Scientist: The nanobody covers a largely helical surface of ribonuclease VapC from Pseudomonadota, a greasy patch bordered by charged side chains.

The target: MIAVDTNVLVRLLVGDDLTQRERAAALFAQAEAIFIAKTVLLESAWVLQSAYAFPRTDVADALGKLAGLPNVVVEDAERVAQALGHAQRGVDVADALHVASSSEAETFYTFDQRLIRQAGAQGLVIAEPPHQSG

The starting nanobody: QVQLQESGGGLVQPGGSLRLSCSASGSLFGIHAMGWYRQALGKQRELVANILTNGTTAYIDSVKGRFTISRDNAKNMVYLQMNSLKPEDTAVYFCNAERLGAFLFGDGGQYWGQGTQVTVSS

Predicted starting complex, target first:
Amino acid sequence: MIAVDTNVLVRLLVGDDLTQRERAAALFAQAEAIFIAKTVLLESAWVLQSAYAFPRTDVADALGKLAGLPNVVVEDAERVAQALGHAQRGVDVADALHVASSSEAETFYTFDQRLIRQAGAQGLVIAEPPHQSG
Amino acid sequence: QVQLQESGGGLVQPGGSLRLSCSASGSLFGIHAMGWYRQALGKQRELVANILTNGTTAYIDSVKGRFTISRDNAKNMVYLQMNSLKPEDTAVYFCNAERLGAFLFGDGGQYWGQGTQVTVSS
């Protein structure tokens, strides 16, 4: 089993360097198993959205397909699959991963009103921190 | 939906030039890799050149120095300037757009035009 860094995933998905894309694709085609950490998925989403300006749904679709390859083993596969499913429906990948990875908590606090509306909980309450009365 | 439309093909003598144009409509242009493929009679379709949203270009060896790909984001156009044409360049040329991670999606990761014939003959 091998593991890959964010740069390998970005070259594979974007193809802005054809030589490195070919090398990354060969690696994915030939390896018996490839491990991808949650932190690498998180960083990849940020790079694709921020540095390359890809729409978040395109990023979620690409990362979802990548994570679903038969020889890819993703850290925390069940929760990551749930997160990428939400991301494909419009939730930011980072937010989806944070929420999916917080299953030990009863409440997930955020100031992001969009996230509160979108990420309805399967047993996890998502709320804004309470106001303080002085 | 993405729609791609090529123009500029035709008959030309060896050593001549043609400029292919591809117009893109829909939500795809400006985000995805755009390119030109060609298919000679009885051959498989092959990549000729591509250009990414960041302007990075790539070419197959047989066209380097003769072909130039460019894009005009204001007009949603991609161009292939083909100089010093050879009979071996005779093919149907297809405009192509690829979504992020296109190879992961099989047929669903790429969008194709209908093609334009380029014929180089003496």
């Amino acid at each position: 089993m091998i593991a890959v860094d964010t740069n390998v995933l970005v070259r594979l998905l974007v193809g802005d360097d054809l030589t490195q894309r070919e090398r990354a694709a060969a690696l994915f085609a030939q390896a018996e198993a490839i491990f991808i950490a949650k932190t690498v998925l998180l960083e990849s989403a940020w790079v694709l959205q921020s540095a390359y300006a890809f729409p978040r749904t395109d990023v979620a679709d690409a990362l979802g397909k990548l994570a679903g390859l038969p020889n890819v083993v993703v850290e925390d596969a069940e929760r990551v699959a749930q997160a990428l499913g939400h991301a494909q429906r419009g939730v930011d990948v980072a937010d989806a991963l944070h929420v999916a990875s917080s299953s030990e908590a009863e409440t997930f606090y955020t100031f992001d009103q969009r996230l509160i509306r979108q990420a309805g909980a399967q047993g996890l309450v998502i709320a804004e921190p309470p106001h303080q009365s002085g | 939906q993405v729609q791609l439309q090529e123009s500029g093909g035709g008959l030309v003598q060896p050593g001549g030039s043609l400029r292919l144009s591809c117009s893109a409509s829909g939500s795809l242009f400006g985000i995805h890799a755009m390119g030109w493929y060609r298919q000679a009679l009885g051959k498989q379709r092959e990549l000729v050149a591509n250009i990414l949203t960041n302007g990075t270009t790539a070419y197959i060896d047989s066209v380097k120095g003769r072909f130039t790909i460019s894009r005009d984001n204001a007009k949603n156009m991609v161009y292939l300037q083909m100089n010093s044409l050879k009979p071996e360049d005779t093919a149907v040329y297809f405009c192509n757009a690829e979504r992020l991670g296109a190879f992961l999606f099989g047929d669903g990761g790429q969008y194709w035009g209908q093609g334009t014939q380029v014929t180089v003959s003496s």

Colleague: All structures here, and all verdicts on binding, are computed rather than measured. Numbering is sequential along each chain. Edits are made to the binder's best design so far, the template, and the residues they touch are the target's.

Scientist: Leu100 in CDR3 sits among Leu13, Val14, Leu48, Phe54, Val59 and Ala62, while Phe105 touches Asp61 and Lys65. True or false: L100I+F105R would outperform the template.

Colleague: False, it is predicted to underperform. Ile100 gains Asp58 but loses Val14 and Val59, and Arg105 keeps only Lys65. Poorer pocket filling or neighboring positive charges could be responsible.

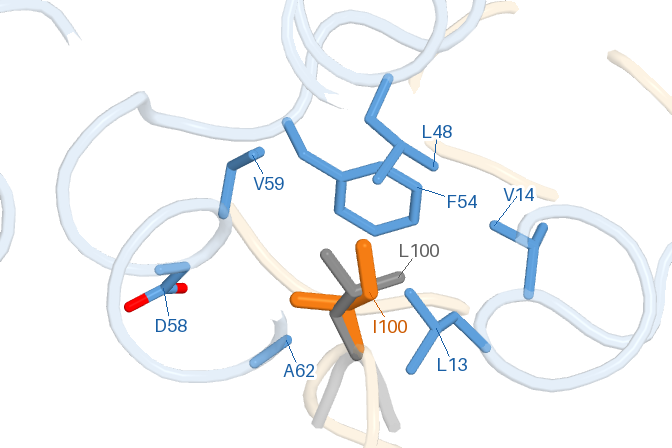
L100I near Leu13, Val14 and Val59, with the old side chain gray, the new one orange and target residues blue. These views use one predicted model apiece and draw its polar contacts as dashes; some don't hold up in repeat predictions, and the text doesn't count them.

Scientist: Gly101 makes a backbone-to-backbone hydrogen bond with Leu13, and Leu104 rests against Lys65, Leu66 and Leu69. Rate G101R+L104T: helps, hurts or neutral?

Colleague: It hurts badly in the prediction, and no reliable binding pose emerges. Arginine may crowd the backbone contact, while threonine offers less greasy surface.

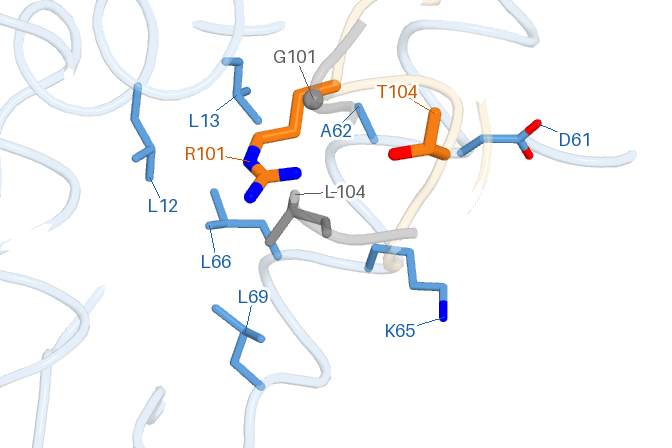
G101R+L104T laid onto the earlier pose, near Leu13, Lys65 and Leu69.

Scientist: What is L100K+G101D likely to do, replacing the pocket leucine and that bonded glycine?

Colleague: Likely weaken binding greatly, with no trustworthy complex predicted. Charges are probably costly to bury against such a nonpolar surface.

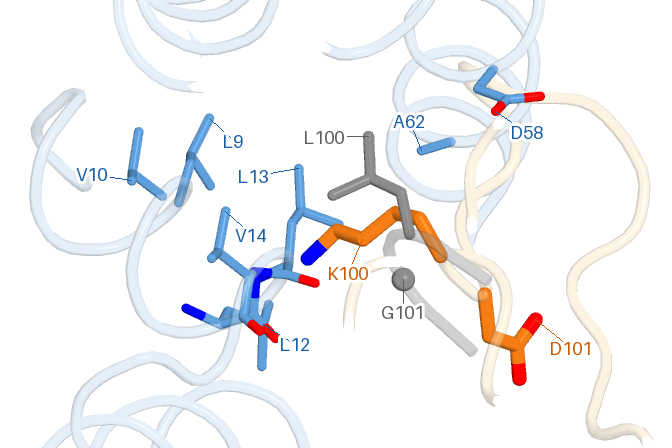
L100K+G101D laid onto the earlier pose, near Leu13, Val14 and Ala62.

Scientist: Asn54 in CDR2 has no stable partner, and Phe103 touches Leu12. Would N54Y+F103N beat the template?

Colleague: No, they are predicted to tie. Tyr54 hydrogen-bonds to Ala53's backbone, and Asn103 to Leu12's backbone and Arg21. These bonds may just offset the lost aromatic packing.

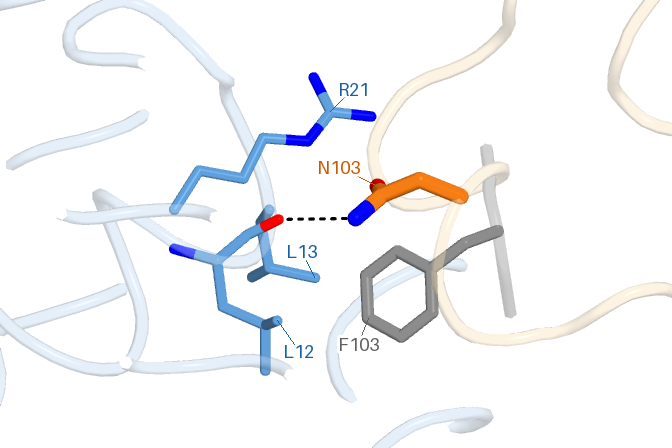
F103N beside Leu12, Leu13 and Arg21.

Scientist: The binder's Leu52 leans on Asp16, and Gly101 holds Leu13's backbone. How does L52N+G101T rate?

Colleague: It is predicted to hurt severely, leaving the pose uncertain. Threonine's branch may not fit where glycine does, though losing the leucine could also matter.

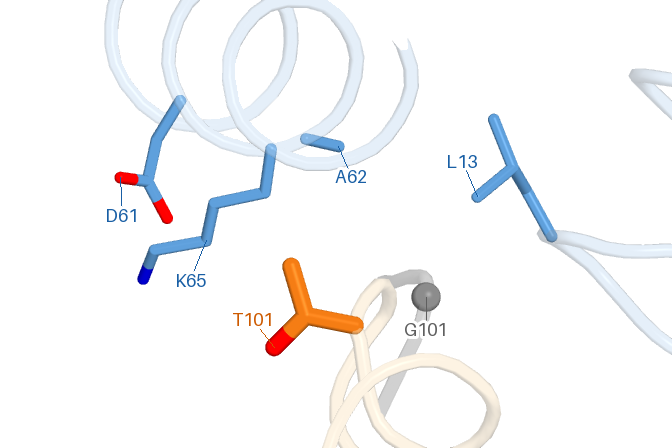
G101T near Leu13, Ala62 and Lys65.

Scientist: Thr56 in CDR2 grazes Asp16, and Leu104 lies against Lys65, Leu66 and Leu69. What is T56I+L104I likely to do?

Colleague: Enhance predicted binding, so this becomes the template. Ile56 meets the target's Tyr52, and Ile104 moves to Leu12. The binder's Phe105 adds Leu13 and Leu66, although its Arg99 loses a salt bridge to Asp61. Better nonpolar packing seems plausible, but neither edit can be credited alone.

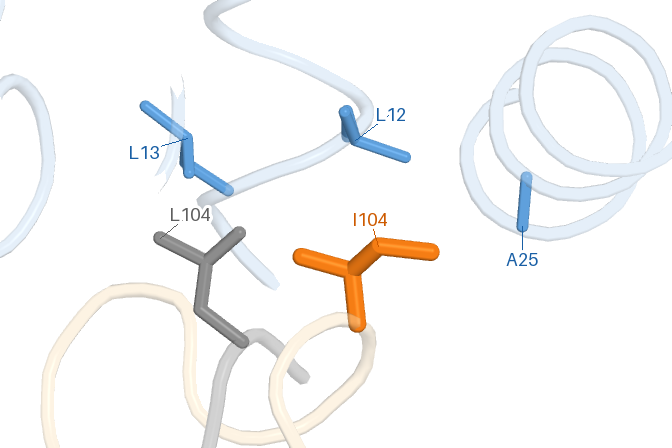
L104I near Leu12, Leu13 and Ala25, with the old binder laid onto the new pose.

Scientist: Gly30 in CDR1 makes no lasting contact, while Phe105 now covers Leu13, Ala62, Lys65 and Leu66. True or false: G30S+F105L would come out ahead.

Colleague: False, a tie is predicted. Ser30 stays unengaged, and Leu105 touches Ala62, Lys65 and Leu69. Another greasy side chain apparently serves here.

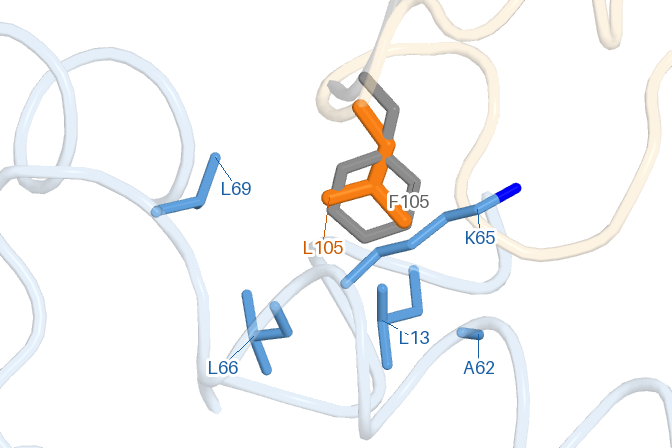
F105L near Ala62, Lys65 and Leu69.

Scientist: The binder's Leu52 now touches the target's Val14 and Tyr52, and Leu100 remains in its pocket. Does L52R+L100Y help or hurt?

Colleague: It hurts greatly by prediction, with no convincing pose. Tyrosine may overfill the pocket, and arginine brings charge to a nonpolar contact.

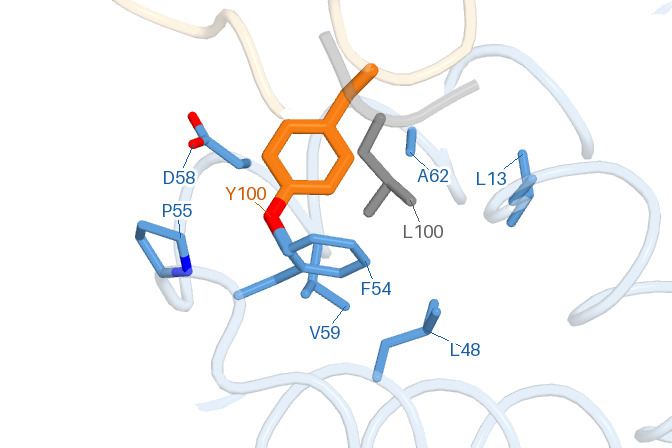
L100Y among Leu13, Phe54, Val59 and Ala62.

Scientist: Ile104 rests on Leu12. What should I104V do?

Colleague: Likely nothing to predicted binding. Valine still reaches Leu12, so the extra carbon seems dispensable.

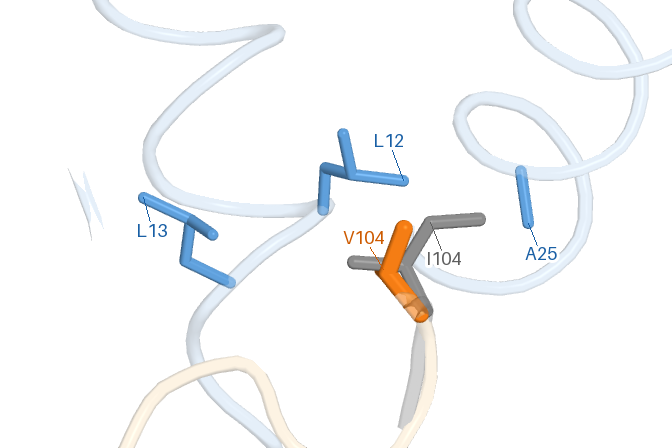
I104V beside Leu12, Leu13 and Ala25.

Scientist: Would G30S+I104V, changing the unengaged glycine along with that Leu12 contact, outperform the template?

Colleague: No, the prediction is level. Val104 keeps Leu12 and Ser30 finds no partner, so little changes at the interface.

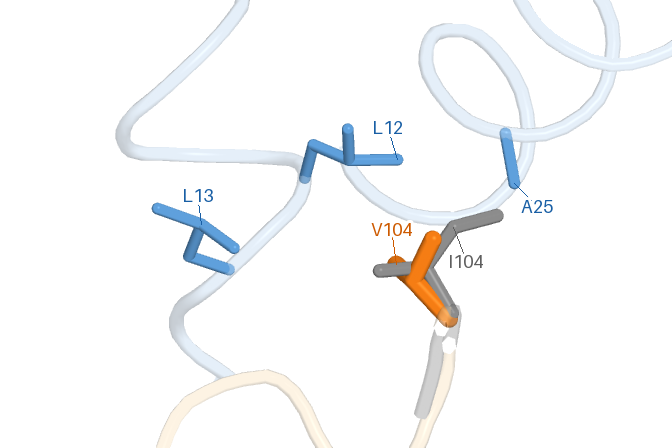
I104V near Leu12 and Ala25.

Scientist: Rate G30S alone, at that same noncontacting position.

Colleague: Neutral, as computed. Serine forms no lasting contact either, which probably explains the tolerance.

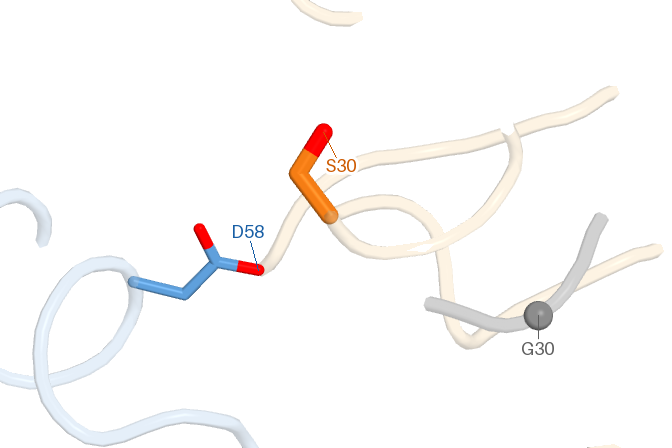
G30S and the target's Asp58, with the old binder laid onto the new pose.

Scientist: In this template, Arg99 forms a salt bridge with Asp58. What is R99T likely to do?

Colleague: Leave predicted binding about the same, and the template stays. Thr99 has no regular partner. The bridge may be worth little, as is common for exposed charge pairs, or new contacts elsewhere may compensate.

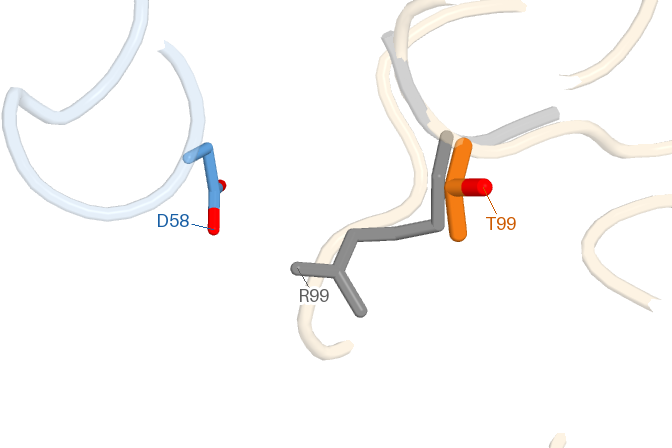
R99T and the target's Asp58.

Scientist: Phe29 in CDR1 has no stable target contact, and Ile104 touches Leu12. True or false: F29S+I104V would outperform the template.

Colleague: True, the prediction improves, and both edits are carried forward. Val104 keeps Leu12, and Ser29 remains unengaged. The binder's His32 gains Phe54 and a hydrogen bond to Val14's backbone. Since I104V alone ties, F29S probably matters, perhaps by letting CDR1 settle differently.

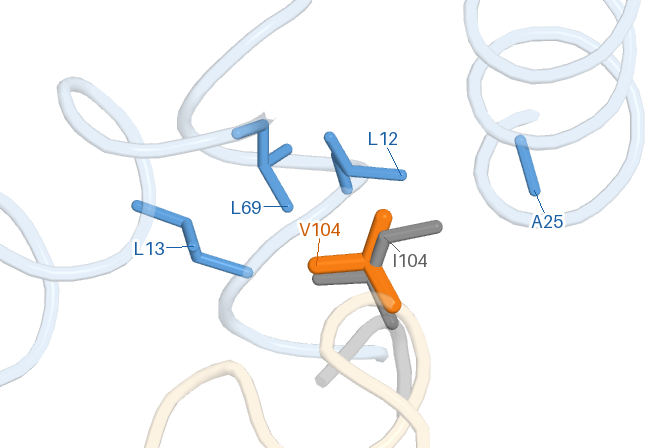
I104V near Leu12, Ala25 and Leu69.

Scientist: Phe103 now lies on Arg21, and Phe105 on Leu13, Ala62, Lys65 and Leu66. How would you rate F103W+F105E?

Colleague: It hurts predicted binding. Trp103 reaches Leu12, Phe28 and Leu69. Glu105 pairs with Lys65 but sits near the like-charged Asp61, and the binder's Gly101 loses its hydrogen bond. The new contacts apparently cannot repay those costs and the lost packing at 105.

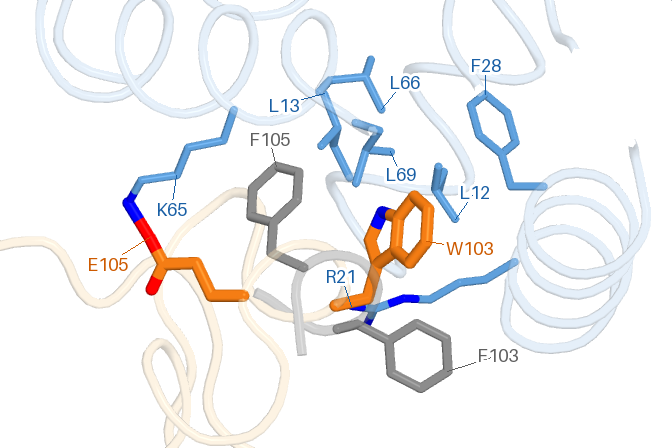
F103W+F105E near Leu12, Phe28, Lys65 and Leu69.

Scientist: His32 touches Val14 and Phe54 and bonds to Val14's backbone. What is H32S likely to do?

Colleague: Strengthen predicted binding, making it the new template. Ser32 keeps only Phe54, while the binder's Asn54 gains the target's Tyr52. The contacts don't readily explain the gain, though a smaller side chain may ease the fit.

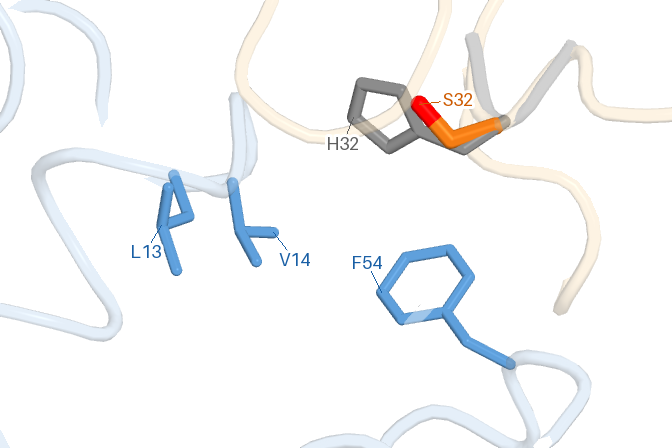
H32S beside Leu13, Val14 and Phe54.

Scientist: Gly101 still bonds to Leu13, and Phe103 touches Arg21 and Ala25. Would G101W+F103E beat the template?

Colleague: No, it is predicted to fall far short. Trp101 lies against Ala62 and Lys65 without the backbone bond, and Glu103 keeps only Arg21. The binder's Phe105 loses Leu13 and Ala62, suggesting that the bulky ring displaces the loop.

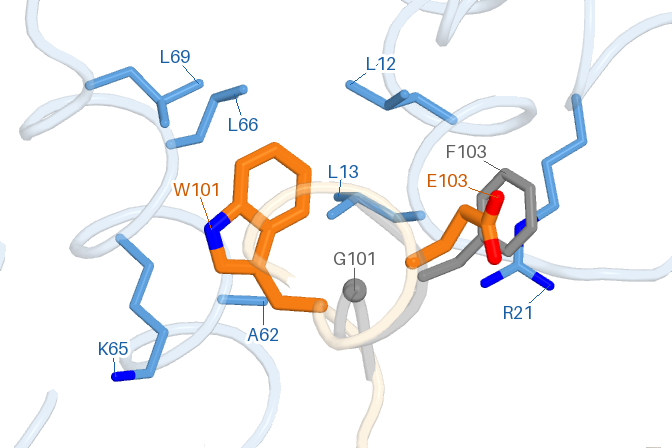
G101W+F103E near Leu13, Arg21, Ala62 and Lys65.

Scientist: Leu100 now contacts Leu13, Phe54, Val59 and Ala62. Rate L100K by itself.

Colleague: It hurts severely in the prediction, and no dependable pose remains. This edit alone suffices, probably because it puts a charge into a greasy pocket.

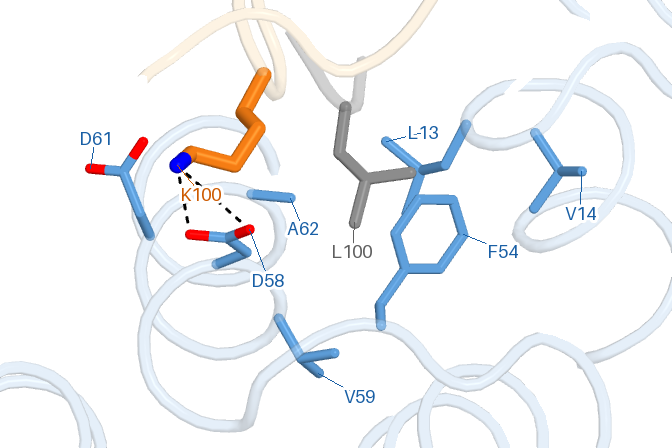
L100K among Leu13, Phe54, Val59 and Ala62.

Scientist: Which design is best overall?

Colleague: The one carrying F29S+H32S+T56I+L104V relative to the start. It is predicted to bind far better, and its modelled interface is confident.

Its sequence: QVQLQESGGGLVQPGGSLRLSCSASGSLSGISAMGWYRQALGKQRELVANILTNGITAYIDSVKGRFTISRDNAKNMVYLQMNSLKPEDTAVYFCNAERLGAFVFGDGGQYWGQGTQVTVSS

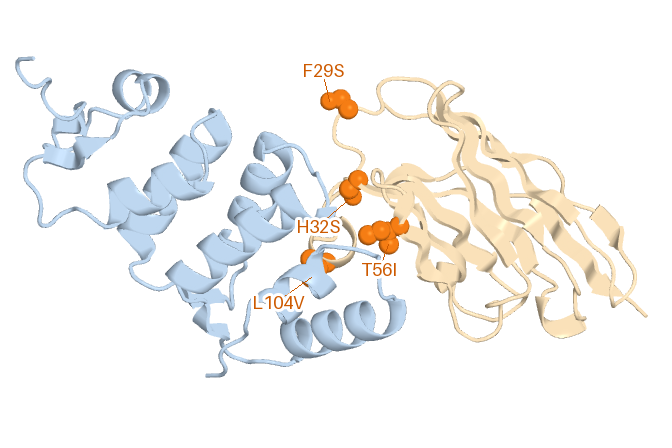
The final complex, with the target pale blue, the binder pale orange and changed side chains as orange spheres.

Scientist: So what does this target want from a binder?

Colleague: The predictions favor a nonpolar CDR3 core: Leu100 in the pocket of Leu13, Phe54, Val59 and Ala62, and Gly101 bonded to Leu13's backbone. They favor isoleucine or valine at 104 against Leu12, and phenylalanine or leucine at 105 along Ala62 and Lys65. At the edge, the binder's Glu98 and Phe103 meet Arg21.

In CDR2, the binder's Leu52 and Ile56 supply greasy contacts with the target's Tyr52. In CDR1, small serines are favored at 29 and 32, while positions 30 and 99 tolerate the changes tried.

Above all, the predictions argue against lysine at 100. They also discourage other replacements there, any side chain at 101, polar residues at 52 and charges at 105, although those all come paired with another edit, so their individual costs are uncertain.